A small protein crowded with charged residues poses an awkward problem for a binder. Its lysines, arginines and glutamates offer salt bridges, but these side chains are flexible and well solvated, and any that become buried must be compensated for the water they lose. The target here was such a protein, the AP2-like integrase N-terminal domain-containing protein from Bacillus, of which the sequence used may represent a single domain. The binder was a 123-residue nanobody, numbered sequentially along its chain rather than by an antibody scheme.

Target sequence: MKKRTKYDDVYIDDNGVIFYQIECQSEGKRIRKKCKVGSDGKPFLSAFEAHKEVTRLKRELNQRRSNDHL

Starting nanobody: QVQLQESGGGLVQAGGSLRLSCAASERTLSSYSVGWFRQAPGREREFLAQITSINNDEYYAESVKDRTTISRDNAKNTVYLEMNNLNADDTGIYFCAATRSTGPPLESLYKYWGQGTQVTVSS

Modelled complex:
Amino acid sequence: MKKRTKYDDVYIDDNGVIFYQIECQSEGKRIRKKCKVGSDGKPFLSAFEAHKEVTRLKRELNQRRSNDHL
Amino acid sequence: QVQLQESGGGLVQAGGSLRLSCAASERTLSSYSVGWFRQAPGREREFLAQITSINNDEYYAESVKDRTTISRDNAKNTVYLEMNNLNADDTGIYFCAATRSTGPPLESLYKYWGQGTQVTVSS
Repeated sequence: MKKRTKYDDVYIDDNGVIFYQIECQSEGKRIRKKCKVGSDGKPFLSAFEAHKEVTRLKRELNQRRSNDHL
Repeated sequence: QVQLQESGGGLVQAGGSLRLSCAASERTLSSYSVGWFRQAPGREREFLAQITSINNDEYYAESVKDRTTISRDNAKNTVYLEMNNLNADDTGIYFCAATRSTGPPLESLYKYWGQGTQVTVSS
């Protein structure tokens, strides 16, 4: 079972591991990416750290769609 | 080369769970991304989940994301797929596969494939 945090898309599993989930596309199909570590390859120290990373990625995806006019 | 062997298939009742294992010989799986795929009779092979080599990022097909878990045990050189709430549509041959890619799942990049294990879901 996973527990919600106060941050959207950020969860804590039964072992206390903090992770985020985002939707991605691969070969035209919708997939779900679940990330348990930050860019340094280490587990997130807090839900806020995971929140910052997922927020940045979502912002980058939205900015690319706006710039592409598609 | 990487030689992969699936295990844990068989007959499962609807509403039940499965836990499949993908074990490698001769080479460690820790340097590979490992994926699980399945193929039902008369259908195209479909992606289920991937665990990525470097950071262990996990990817799931959207259709199964809520009931599927992929995991890696480097001490046993094994990758697992757990799937809950099985139904008849989950019947098929389940394959594990490996790739050197560190990115999102692309079936064409998977070079090493197991022979597959049959999972049959009865009602």

All structures and changes in binding came from computational prediction, and none was measured experimentally. Each mutant was built on and compared with the best design up to that point, termed the reference. The first reference was the starting nanobody, for which no reliable binding mode was predicted.

The first mutant, Y59L in CDR2, was predicted to impair binding. It exchanged an aromatic ring and its hydroxyl for a smaller aliphatic group. Neither version of the nanobody had a dependable placement on the target, so the loss could not be traced to a contact.

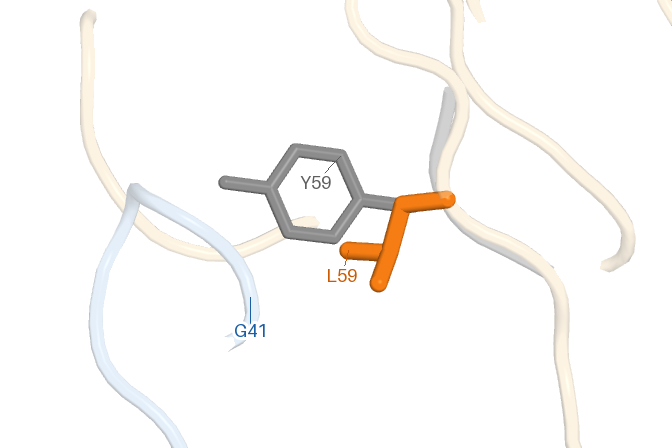
Y59L near target Gly41, with the earlier binder overlaid on the new pose, the old side chain in gray, the new one in orange and the target in blue. Throughout, dashed lines are the polar contacts of just the one model drawn; a bond that most other predictions lack is treated as absent in the text.

Y59R, combined with S108R in CDR3, came out behind in the prediction. Adding positive charge against a basic target might have been unfavorable, but the binding mode remained uncertain and the two mutations could not be separated.

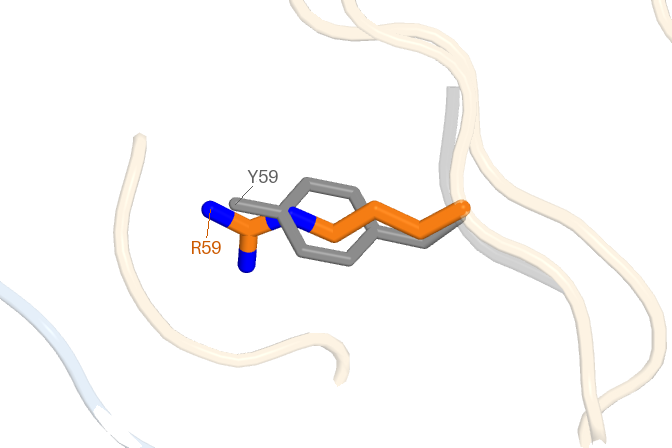
Y59R, with the earlier binder overlaid on the new pose and no target residue near enough to be drawn.

Pairing E58K in CDR2 with P104S in CDR3 was also predicted to impair binding. One mutation reversed a charge and the other removed a proline's restraint on the backbone. No credible complex emerged to show which mattered.

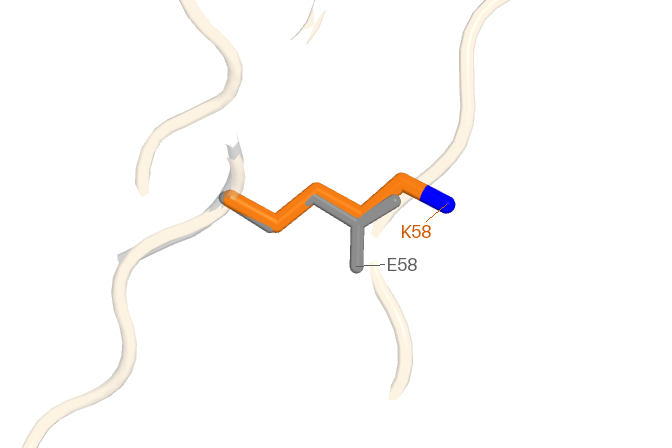
E58K, with the earlier binder superimposed on the new pose and no target residue within drawing range.

The CDR2 double mutant D57Q with E58D fell behind the reference in the prediction. It neutralized one acidic side chain and shortened its neighbor, again without yielding an interface that could be interpreted.

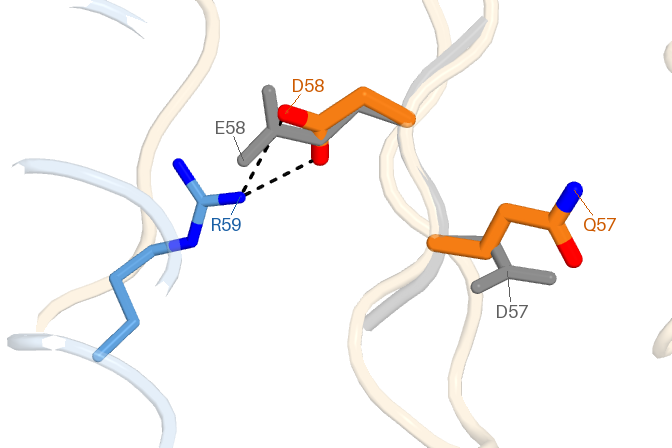
D57Q and E58D with target Arg59, the earlier binder being overlaid on the new pose.

For D57R together with P105T in CDR3, the prediction was again impaired binding. An acid became a base and a proline was lost, but the nanobody's position stayed unresolved. The starting sequence therefore remained the reference.

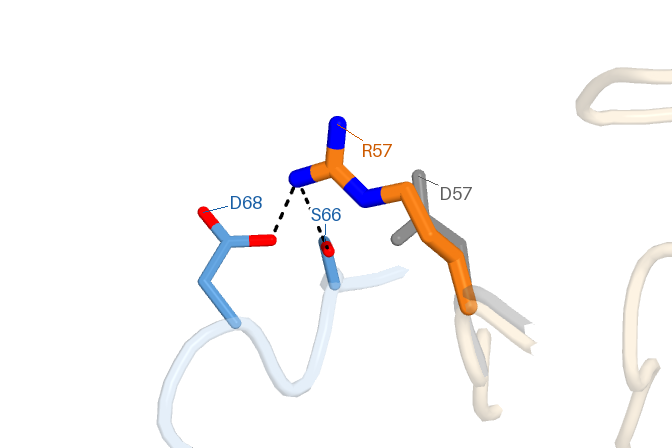
D57R with target Ser66 and Asp68, the earlier binder being superimposed on the new pose.

N55L in CDR2 was predicted to improve binding. Whereas the Asn55 design had no settled placement, the mutant adopted a defined one, with Leu55 resting against Val37 in a target loop. Replacing a polar amide with a hydrocarbon side chain plausibly allowed the nanobody to use this nonpolar foothold amid the surrounding charge. The mutant became the reference.

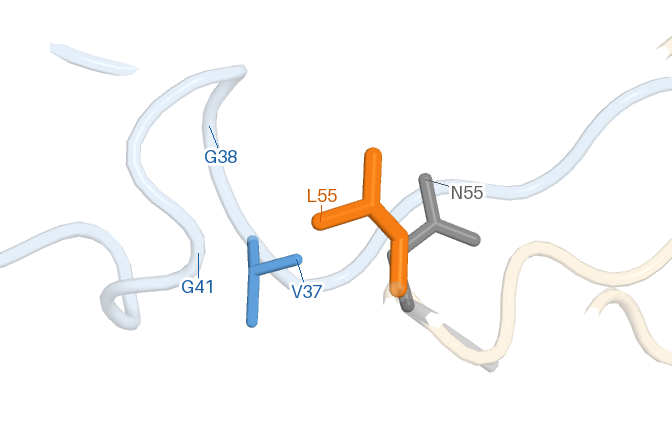
N55L beside target Val37, Gly38 and Gly41.

L55M with E58D came out far behind in the prediction. In the reference, binder Leu55 touched Val37, while binder Glu58 lay against Lys34, shared a main-chain hydrogen bond with it and formed a salt bridge to Lys36. The mutant no longer docked convincingly. Methionine is more flexible than leucine, and aspartate has less reach than glutamate, so either or both of these seemingly conservative mutations could have been responsible.

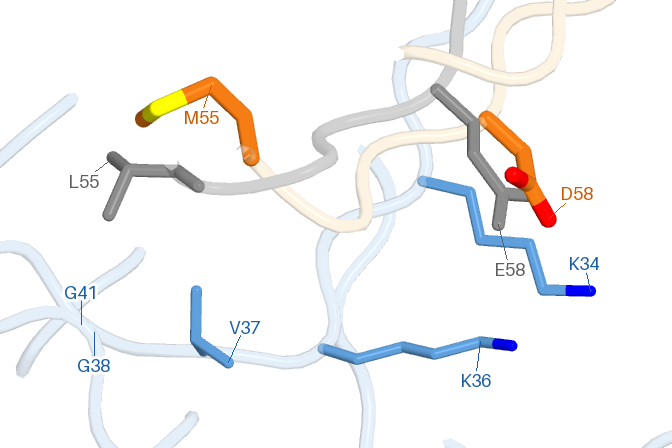
L55M and E58D with target Lys34, Lys36, Val37, Gly38 and Gly41.

With E107Q in CDR3, the mutant came out ahead in the prediction. Binder Glu107 had made a hydrogen bond involving the backbone with target Glu27, but had also brought its negative charge close to that residue's carboxylate. Gln107 kept the bond and nearly the same shape without the charge, so relief of repulsion was the likely explanation. The mutation was carried forward.

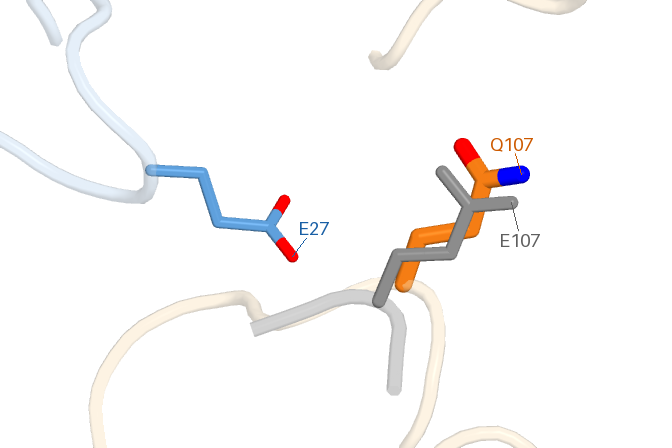
E107Q next to target Glu27.

D57I was predicted to impair binding severely. Binder Asp57 had sat against Lys33 and Cys35 on a target strand and formed a salt bridge with Lys33. With isoleucine there, the defined binding mode disappeared. A hydrophobic side chain cannot compensate a lysine's charge, which suggested that this position needed more than nonpolar contact.

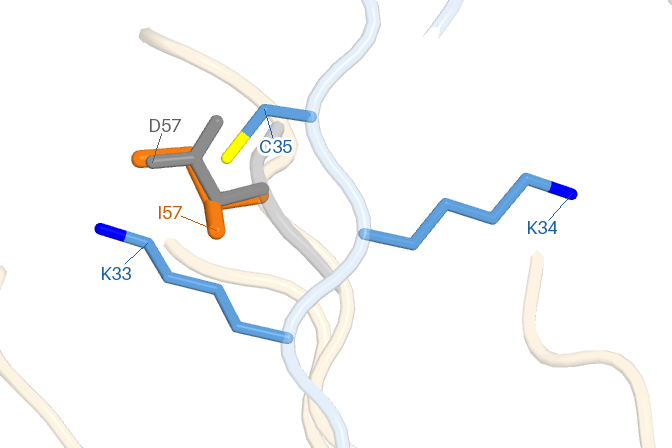
D57I, laid onto the reference pose, with target Lys33, Lys34 and Cys35.

L55Y came out behind in the prediction. Tyr55 retained leucine's contact with target Val37 and extended to Gly41, so the additional contact brought no net benefit. The rigid ring and its polar hydroxyl may have suited this loop less well than a compact aliphatic group, and Leu55 was kept.

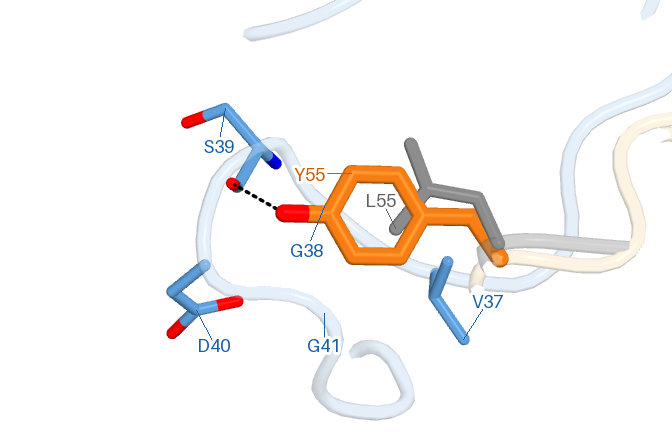
L55Y against the target loop from Val37 to Gly41.

Shortening the CDR3 amide through Q107N was predicted to impair binding. Asn107 preserved the backbone hydrogen bond to target Glu27 and also pressed against that residue, so no lost contact accounted for the result. Since both amides are neutral, glutamine's extra length apparently mattered as well as its lack of charge.

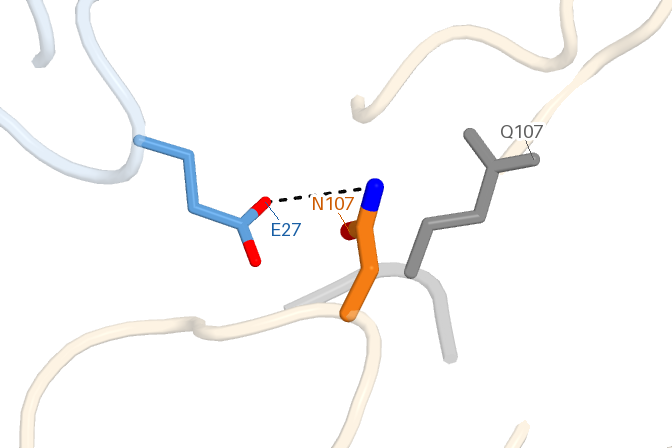
Q107N next to target Glu27.

The neighboring mutation L106I was predicted to improve binding. Both leucine and isoleucine lay against target Glu27, leaving the gain unexplained by the contacts. Branching closer to the backbone may have steadied CDR3 or given a better fit to the nonpolar stem of the glutamate. Ile106 entered the reference.

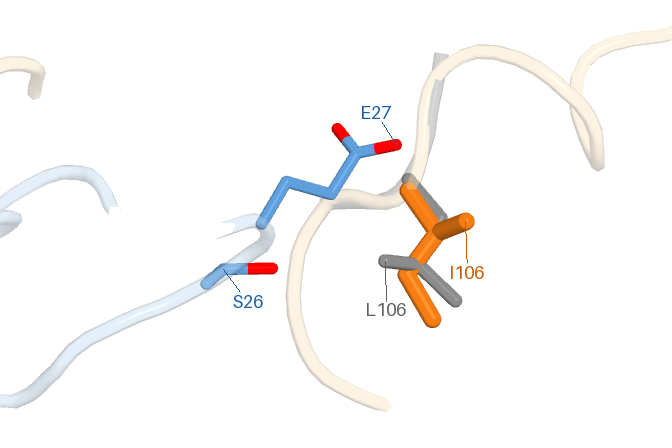
L106I with target Ser26 and Glu27.

S31R in CDR1 left predicted binding essentially unchanged. Neither serine nor arginine made a persistent contact with the target, which was consistent with a position outside the interface that could accommodate a larger, charged residue. The mutation was not retained.

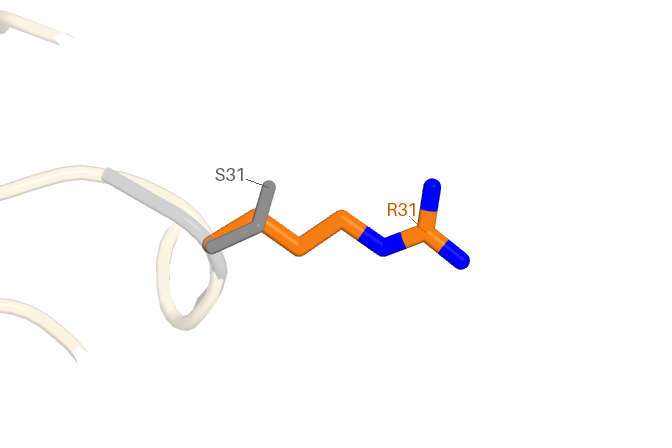
S31R, with no target residue close enough to appear.

D57G fell far behind the reference in the prediction. Removing the side chain eliminated the salt bridge to target Lys33 and the packing against Lys33 and Cys35, and the nanobody lost its defined placement. Glycine may also have loosened CDR2. Because the bulky isoleucine had fared similarly, the missing carboxylate was the simplest common explanation.

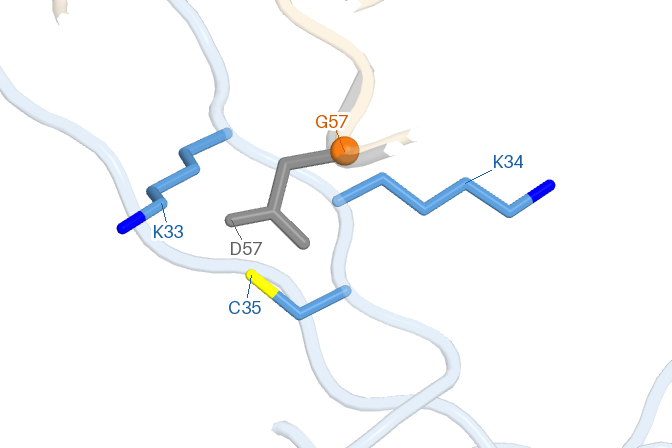
D57G, superimposed on the reference pose, with target Lys33, Lys34 and Cys35.

The combination of I54N and D57E came out ahead in the prediction. Binder position 54 had no lasting target contact as either isoleucine or asparagine, while Glu57 reproduced aspartate's salt bridge to Lys33 and its packing against Lys33 and Cys35. The contacts shifted elsewhere. In the binder framework, Tyr60 gained contact with target Arg32, and Lys65 gained a salt bridge to target Glu23. Meanwhile, binder Glu58 lost its salt bridge to Lys36, and binder Glu62 its main-chain hydrogen bond to Arg30. The longer acid may have let the nanobody settle differently, but neither mutation was tested alone, so neither could be given the credit. Both were carried forward.

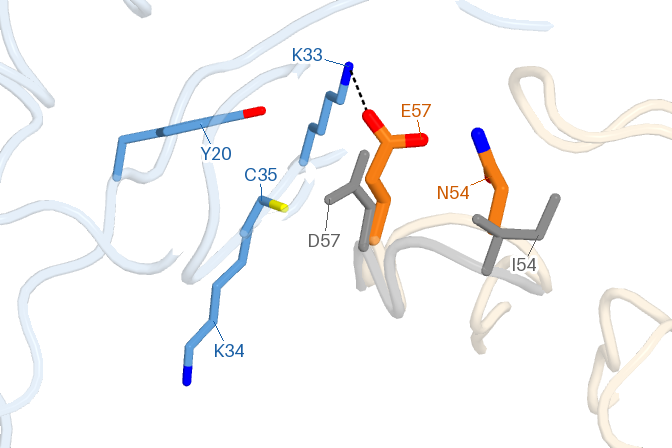
I54N and D57E with target Tyr20, Lys33, Lys34 and Cys35.

L55V was predicted to impair binding. Unlike leucine, the shorter valine did not rest on target Val37 and only grazed Lys36. Binder Asn56 took over the Val37 contact and formed a main-chain hydrogen bond with Lys36, and binder Glu58 gained a salt bridge to Lys34, but binder Tyr60 lost its packing against Arg32. These new interactions evidently did not make up for the losses. Together with the tyrosine mutant, this suggested that position 55 preferred a nonpolar side chain of leucine's size and shape.

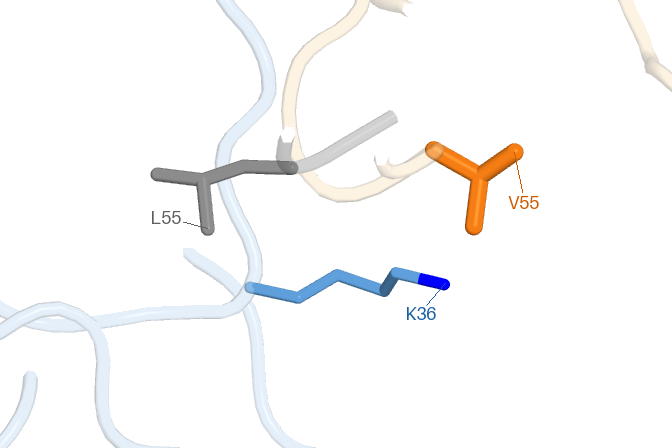
L55V near target Lys36, with the earlier binder overlaid on the new pose.

The best design overall thus carried I54N, N55L, D57E, L106I and E107Q. It came out far ahead of the starting nanobody in the prediction and had a confidently modelled interface.

Final nanobody: QVQLQESGGGLVQAGGSLRLSCAASERTLSSYSVGWFRQAPGREREFLAQITSNLNEEYYAESVKDRTTISRDNAKNTVYLEMNNLNADDTGIYFCAATRSTGPPIQSLYKYWGQGTQVTVSS

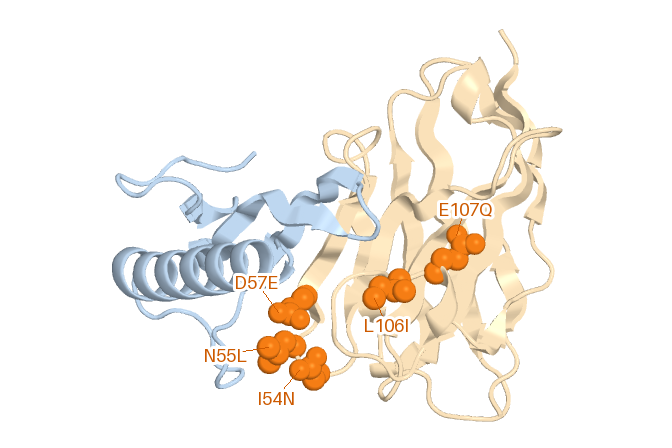
The whole final complex, with the target in pale blue, the binder in pale orange and the side chains that differ from the start as orange spheres.

Taken together, the predictions favored a binder that laid CDR2 and the adjoining framework along the target strand from Arg30 to Cys35, with CDR3 meeting Ser26 and Glu27. Binder Glu58 and Tyr60 made main-chain hydrogen bonds to Lys34 and Arg32, respectively. Binder Tyr59 lay against Cys24, Ile31 and Lys33, and Pro105 against Ser26 and Ile31. Salt bridges joined binder Lys65 to Glu23 and binder Asp66 to Arg32. These roles rested on the modelled structure, since none of these residues was mutated alone in a well-defined complex. Like charges still lay close together where binder Glu62 approached Glu23 and binder Lys65 approached Arg32, and relieving them remained untested.

The clearest predicted preferences were for leucine at binder position 55 to cover target Val37, an acid at position 57 to pair with Lys33, and isoleucine at 106 followed by neutral glutamine at 107 to meet Glu27. The predictions argued against removing the carboxylate at 57, placing a negative charge beside Glu27, shortening the amide at 107, or filling position 55 with a polar, shorter or aromatic side chain. What they favored on this target was matched charge and fitted side-chain shape, and added contacts alone did not ensure a gain.